The starting design is a 125-residue nanobody with no well-defined place on its target, the flagellar secretion chaperone FliS from Gammaproteobacteria. All structures and binding effects here are computed from modelled complexes rather than measured.

Target: MYSTNSAAAQYKRINTESALEQANPHQLIQMLMNGAIERLIQAKAAMQNGDIPLKGLLLGKATMIIAGLQSSLDPKHSRDLVDNLDALYDYMQRRLLEANIKNDPVMIDEVSNLMRTVKSAWDAIAPAA

Starting nanobody: QVQLVESGGGVVQPGRSLRLSCAASGSGFIILLMGWYRQAPGKQRELVASITVRDGTANYADSVKGRFTISRDNSKNTMYLQMNSLKPEDTAVYYCYAVALPISSSVRSSDVTYWGQGTQVTVSS

A model of the two together, with the target as the first chain:
């Protein structure tokens, strides 16, 4: 599904916690997905509080994480599944840009819920099984 | 292919209610999220409400919170928008939309969004 080397590089660009460098490839993707969701929750709160600089920063970080998930997709797996996830991640990034421009928290919620859906499917796949 | 068919639009007086329906059909897709956009004459299309298929989480534009309720009937693969206390500013074409992914690797999609044809809602005295 995802390239381990690309996912690790994207995670390190976004986070500095050394304990997370020991995560297996499946856990790295989980951490990226959680990281995006957390930034989106914080961005919505910043937007609702009128903190425009913080909102922009947090939406930017969430967008970078989603771009990292997109760039980590491995075309060796199911081609149609990879192409579909690529399109979904592109949609999410476009929606976050629009949410930022329009100051629209409903669009943030939409992306958060799409990411939770993808993460739920990812969490259900156990690499050790 | 996901096909979306809206119904339930019409002309009503302010303060009245309407219920929009969106029936989703098609094979080879998993629908992740459904929702409603609206577009009034001369205005940009705006997201009104959405509902996540997996757990039923609903989200609303501030302009409709407390008046509109989105819901979904899992058994019929149909989404509803209950619109109460309608105002003239709710007048628009309402579009059903869905975000969906193909189940089969033999189905290719370059875009994950699907749209209905729209249904007119007019609120006038």
């Amino acid at each position: 599904m995802y390239s381990t080397n690309s996912a690790a590089a994207q995670y390190k660009r976004i986070n500095t916690e050394s304990a997370l460098e020991q995560a297996n490839p499946h856990q790295l993707i989980q951490m990226l997905m959680n990281g995006a969701i957390e930034r989106l929750i914080q961005a919505k709160a910043a937007m609702q509080n009128g903190d425009i600089p913080l909102k922009g920063l947090l939406l930017g970080k969430a967008t970078m994480i989603i771009a990292g998930l997109q760039s980590s997709l491995d075309p060796k797996h199911s081609r149609d599944l990879v192409d579909n996830l690529d399109a979904l991640y592109d949609y999410m990034q476009r929606r976050l840009l629009e949410a930022n421009i329009k100051n629209d928290p409903v669009m943030i919620d939409e992306v958060s819920n799409l990411m939770r859906t993808v993460k739920s499917a990812w969490d259900a796949i156990a690499p050790a099984a | 292919q996901v096909q979306l068919v809206e119904s339930g639009g019409g002309v009503v007086q302010p303060g009245r209610s309407l219920r929009l329906s969106c029936a989703a059909s098609g094979s080879g897709f998993i629908i992740l999220l459904m929702g409603w956009y609206r577009q009034a004459p001369g205005k940009q299309r705006e997201l009104v409400a959405s509902i996540t298929v997996r757990d039923g989480t609903a989200n609303y534009a501030d302009s409709v919170k407390g008046r509109f309720t989105i819901s979904r009937d899992n058994s019929k693969n149909t989404m509803y928008l209950q619109m109460n206390s309608l105002k003239p500013e709710d007048t628009a074409v309402y579009y059903c939309y869905a975000v969906a992914l193909p189940i089969s690797s033999s189905v290719r999609s370059s875009d994950v969004t699907y749209w209905g044809q729209g249904t007119q809602v007019t609120v006038s005295s």

Numbering runs sequentially along each chain, without an antibody scheme. Each mutant is made from, and compared with, the best design so far, called the template. Replacements are always in the binder.

Gain, loss or no change from Leu33 to Met in CDR1 together with Leu101 to Thr in CDR3? Neither leucine has a known partner in the starting model.

Prediction: Loss. The mutant also fails to settle on the target, so contacts cannot explain the result.

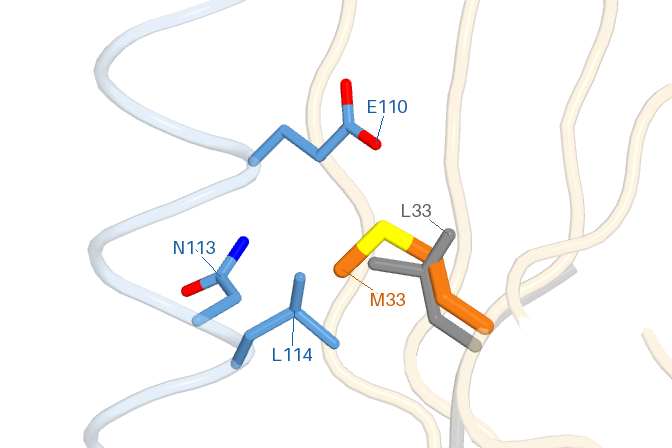
Leu33 to Met near target Glu110, Asn113 and Leu114, with the old side chain gray, the new one orange and target residues blue. Dashes in these pictures mark polar contacts in a single prediction; a bond that most other predictions lack is treated as absent in the text.

What is your verdict on Val112 to Thr in CDR3: help, hindrance or neither? This valine has no reliable contacts to go by.

Prediction: A hindrance. The placement stays uncertain. Threonine is about valine's size, so its added polarity may be the cost.

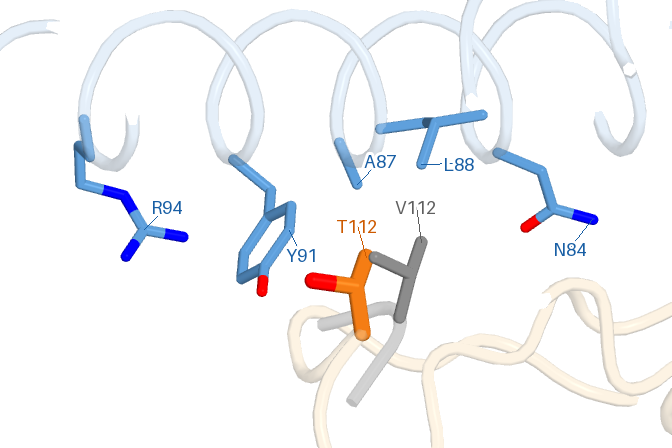
Val112 to Thr, with target Asn84, Ala87, Leu88, Tyr91 and Arg94.

Is binding better after Pro102 to Ser in CDR3, or not? The proline has no established partner.

Prediction: Far better. The nanobody now takes a definite position, and the Ser102 backbone hydrogen-bonds to target Asn84. Proline restricts the backbone and lacks an amide hydrogen, so removing it plausibly lets the loop meet the helix. This mutant becomes the template.

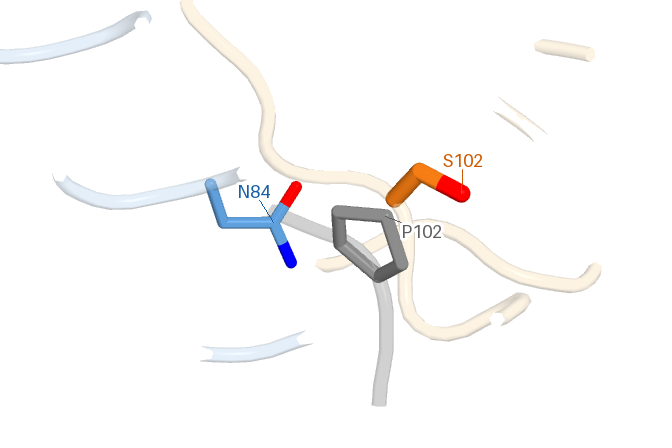
Pro102 to Ser beside target Asn84.

Is Asp111 to Asn favourable or unfavourable? This CDR3 aspartate only grazes target Arg94.

Prediction: Unfavourable. Asparagine makes no lasting contact. It keeps the shape but drops the charge, which suggests that attraction to the arginine matters even at a light touch.

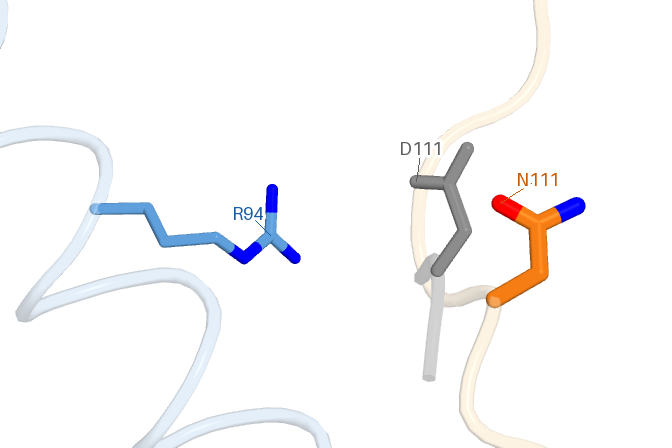
Asp111 to Asn beside target Arg94.

Gain, loss or no change from Tyr97 to Asp? At the base of CDR3, the tyrosine lies against target Glu110 and hydrogen-bonds to it.

Prediction: A large loss. The complex no longer has a clear arrangement. Aspartate probably fails by removing both ring and hydrogen-bond donor while bringing negative charge toward a glutamate.

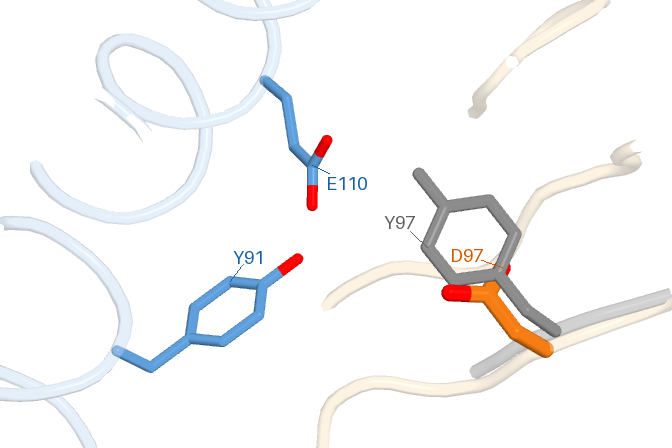
Tyr97 to Asp, with target Tyr91 and Glu110.

Would you call Leu32 to Glu a help, a hindrance or neither? This CDR1 leucine nestles against target Leu88 and Leu114.

Prediction: A hindrance. The nanobody sits differently, with Glu32 touching target Leu57 and forming a salt bridge with target Lys61. Burying a charge between leucines is costly, which likely disfavours the earlier position, and the new salt bridge does not appear to compensate.

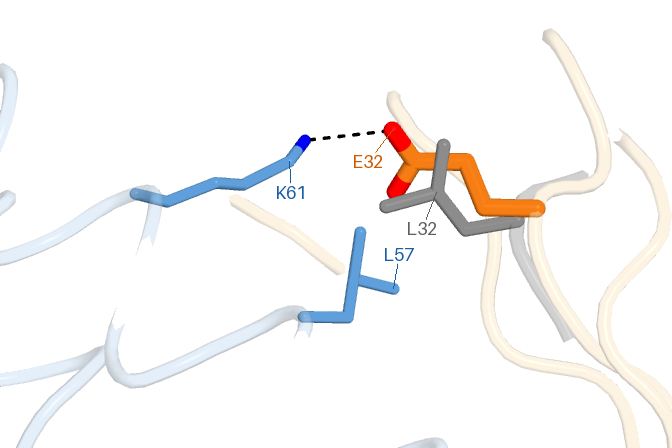
Leu32 to Glu, with target Leu57 and Lys61 and the old binder laid onto the new pose.

Is binding better after Leu33 to Tyr together with Tyr97 to Ile? Leu33 rests on target Glu110 and Leu114, while Tyr97 touches and hydrogen-bonds to that same glutamate.

Prediction: No, far worse. The placement becomes unreliable. Tyrosine may crowd position 33, and isoleucine cannot supply the hydrogen bond at 97, but their effects cannot be separated.

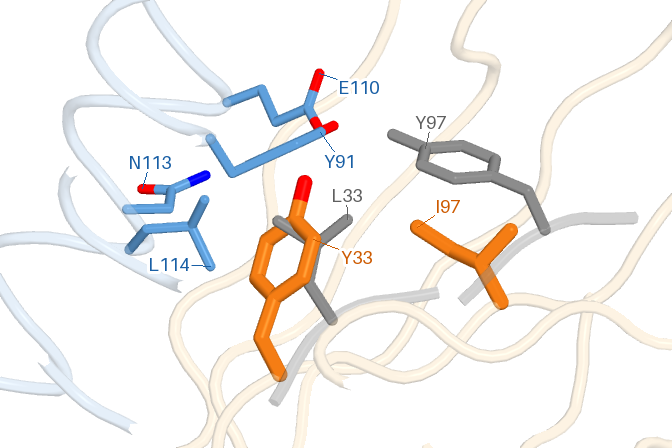
Leu33 to Tyr and Tyr97 to Ile, with target Tyr91, Glu110, Asn113 and Leu114.

Is Arg108 to Asn favourable or unfavourable? This CDR3 arginine lies against target Asp83 in a salt bridge, but is also close to the like charge of target Arg79.

Prediction: Strongly unfavourable. Asn108 holds no steady contact, and binder Asn59 loses its hydrogen bond to target Asp109. The salt bridge seems to outweigh any repulsion, and a short, neutral side chain cannot reproduce it.

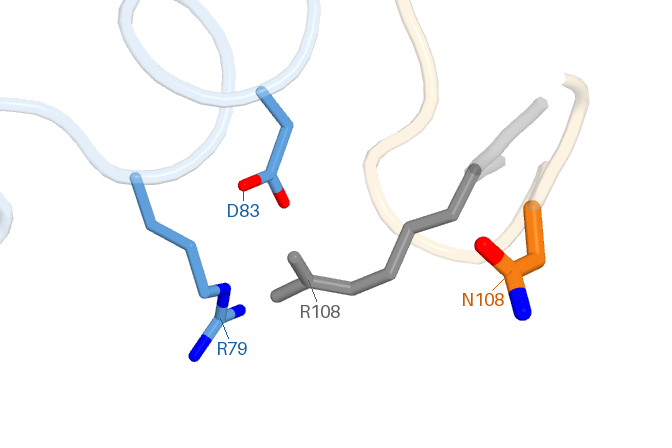
Arg108 to Asn, with target Arg79 and Asp83.

Gain, loss or no change from Val99 to Ile in CDR3? The valine sits against target Tyr91 and Leu114.

Prediction: Gain. Isoleucine keeps both partners, and its extra carbon probably fills the hydrophobic space more fully. Binder Arg54 also reaches target Thr117. The gain comes although binder Asn59 loses hydrogen bonds to target Asp109 and Asn113, and binder Arg108 no longer packs against target Asp83. This is the new template.

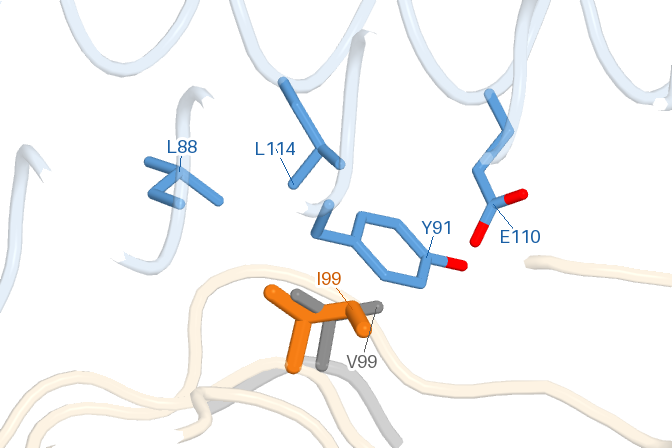
Val99 to Ile, with target Leu88, Tyr91, Glu110 and Leu114.

How would you judge Asn59 to Gly in CDR2: help, hindrance or neither? In this template the asparagine leans on target Asp109.

Prediction: A hindrance. Glycine only brushes target Val106 and Asp109. Binder Thr57 picks up target Asn113, while binder Arg54 leaves target Thr117. Removing the side chain likely thins this edge of the interface and may loosen the loop.

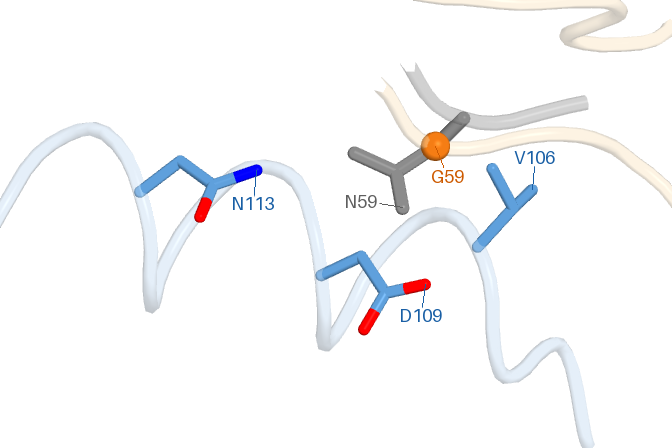
Asn59 to Gly, with target Val106, Asp109 and Asn113.

Does binding improve with Leu101 to Pro? This CDR3 leucine lies against target Asn84.

Prediction: No, it is far worse. The nanobody loses its defined position. Proline gives up leucine's reach and may distort the backbone next to the hydrogen bond at binder position 102.

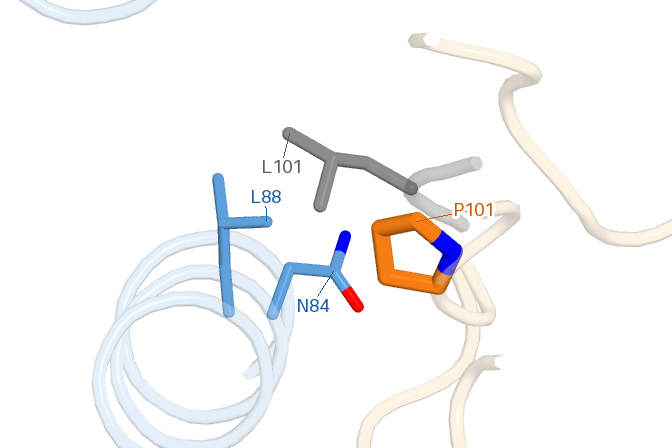
Leu101 to Pro, with target Asn84 and Leu88.

Is Thr113 to Ile favourable or unfavourable? This CDR3 threonine makes only glancing contact with target Tyr91.

Prediction: Favourable. Isoleucine packs against that tyrosine, and a larger nonpolar side chain plausibly suits the ring better. Binder Asn59 regains its hydrogen bonds to target Asp109 and Asn113, though binder Arg54 loses target Thr117. The mutant takes over as template.

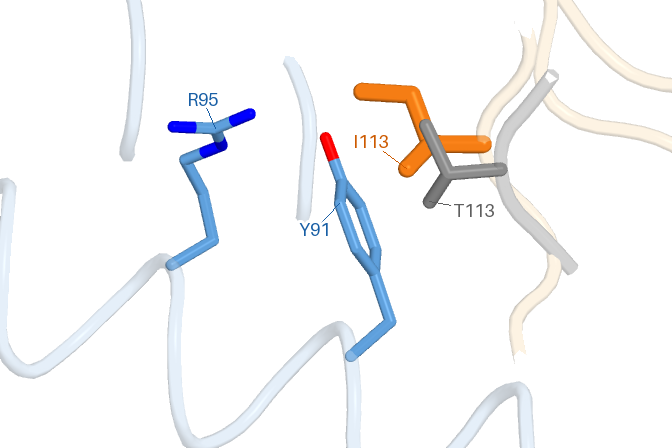
Thr113 to Ile, with target Tyr91 and Arg95.

Gain, loss or no change from Leu33 to Phe together with Ile99 to His? Leu33 touches target Glu110 and Leu114, and Ile99 touches target Tyr91 and Leu114.

Prediction: A large loss. No dependable arrangement remains. Two rigid rings, one of them polar, may fit poorly around target Leu114, though neither replacement can be blamed individually.

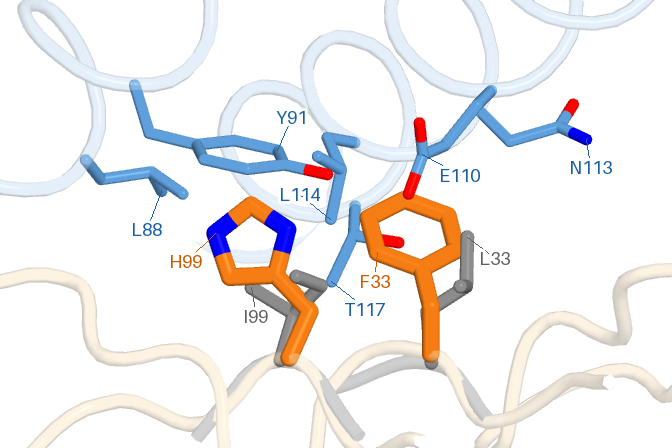
Leu33 to Phe and Ile99 to His, laid onto the earlier design's pose, with target Leu88, Tyr91, Glu110, Asn113, Leu114 and Thr117.

What is your verdict on Ser102 to Tyr together with Ile103 to Thr: help, hindrance or neither? The serine's backbone hydrogen-bonds to target Asn84, while the isoleucine has no consistent partner.

Prediction: A help. Tyr102 keeps the backbone bond and adds packing against target Asp80 and Asn84, while Thr103 stays clear of the target. Binder Arg108 gains a salt bridge with target Asp80, albeit near target Arg79, and the backbone hydrogen bond between binder Arg45 and target Lys102 is also new. The ring's added surface may contribute, but the credit belongs to the pair, and both enter the template.

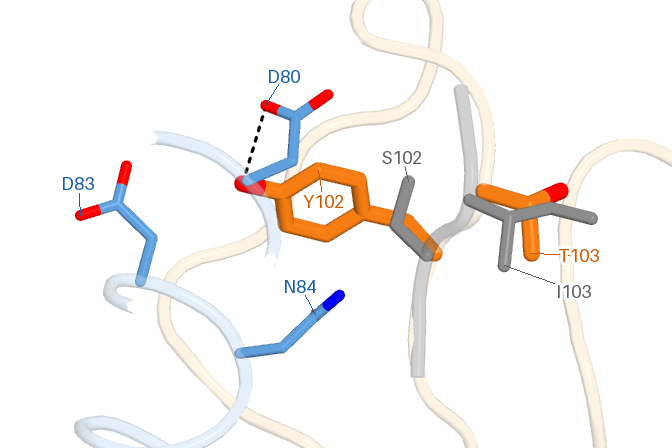
Ser102 to Tyr and Ile103 to Thr, with target Asp80, Asp83 and Asn84.

Is binding better after Arg54 to Lys in CDR2, or not? The arginine rests on target Ser120.

Prediction: Not better, but about the same. Lysine only skims Ser120, and binder Arg108 now lies against target Arg79. This edge position seems to accept either long, positive side chain. The template keeps its arginine.

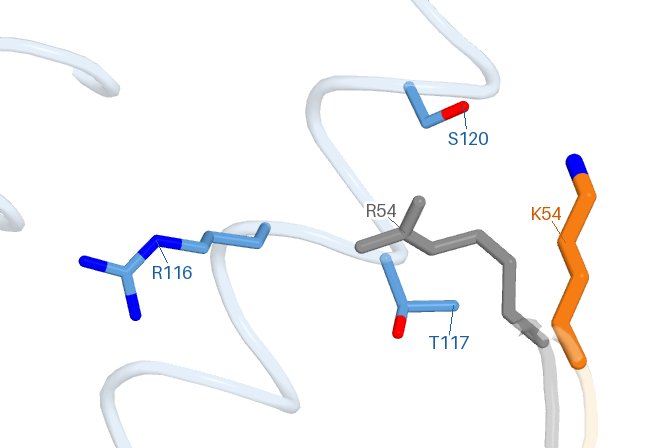
Arg54 to Lys, with target Arg116, Thr117 and Ser120.

The best design overall carries Val99 to Ile, Pro102 to Tyr (by way of Ser), Ile103 to Thr and Thr113 to Ile. It has a well-defined modelled interface and is predicted to bind far better than the start.

Final nanobody: QVQLVESGGGVVQPGRSLRLSCAASGSGFIILLMGWYRQAPGKQRELVASITVRDGTANYADSVKGRFTISRDNSKNTMYLQMNSLKPEDTAVYYCYAIALYTSSSVRSSDVIYWGQGTQVTVSS

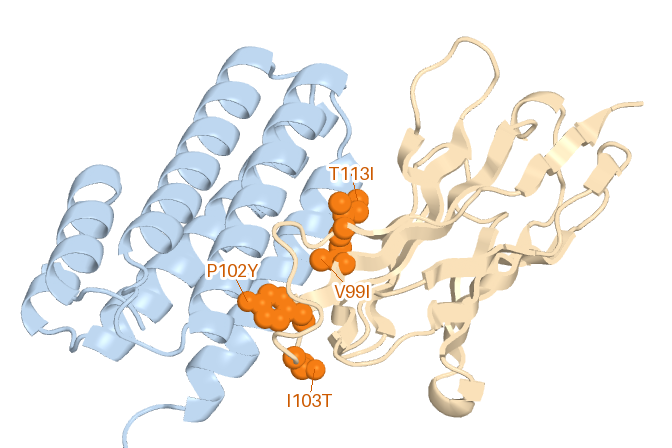
The final complex, with the target pale blue, the binder pale orange and side chains that differ from the start as orange spheres.

What, then, does FliS want from a binder? The predictions favour nonpolar side chains over the helical patch of target Ala87, Leu88, Tyr91 and Leu114, supplied by binder Leu32, Leu33, Ile99, Val112 and Ile113. Modest increases in aliphatic bulk suit positions 99 and 113. At target Asn84, they favour binder Leu101 and a backbone at 102 that can hydrogen-bond, as it does with serine or tyrosine.

Around this core they favour matched polar partners: binder Tyr97 for target Glu110, binder Arg108 for target Asp80 and Asp83, binder Asp111 for target Arg94, and binder Asn59 for target Asp109 and Asn113. The framework adds binder Tyr37 bonding to target Arg95 and binder Leu47 against target Val106 and Met107.

The predictions argue against proline at binder 101 or 102, negative charge at 32 or 97, neutralising 108 or 111, and stripping the side chain from 59. Aromatic rings at 33 also call for caution, though they appear only alongside other replacements.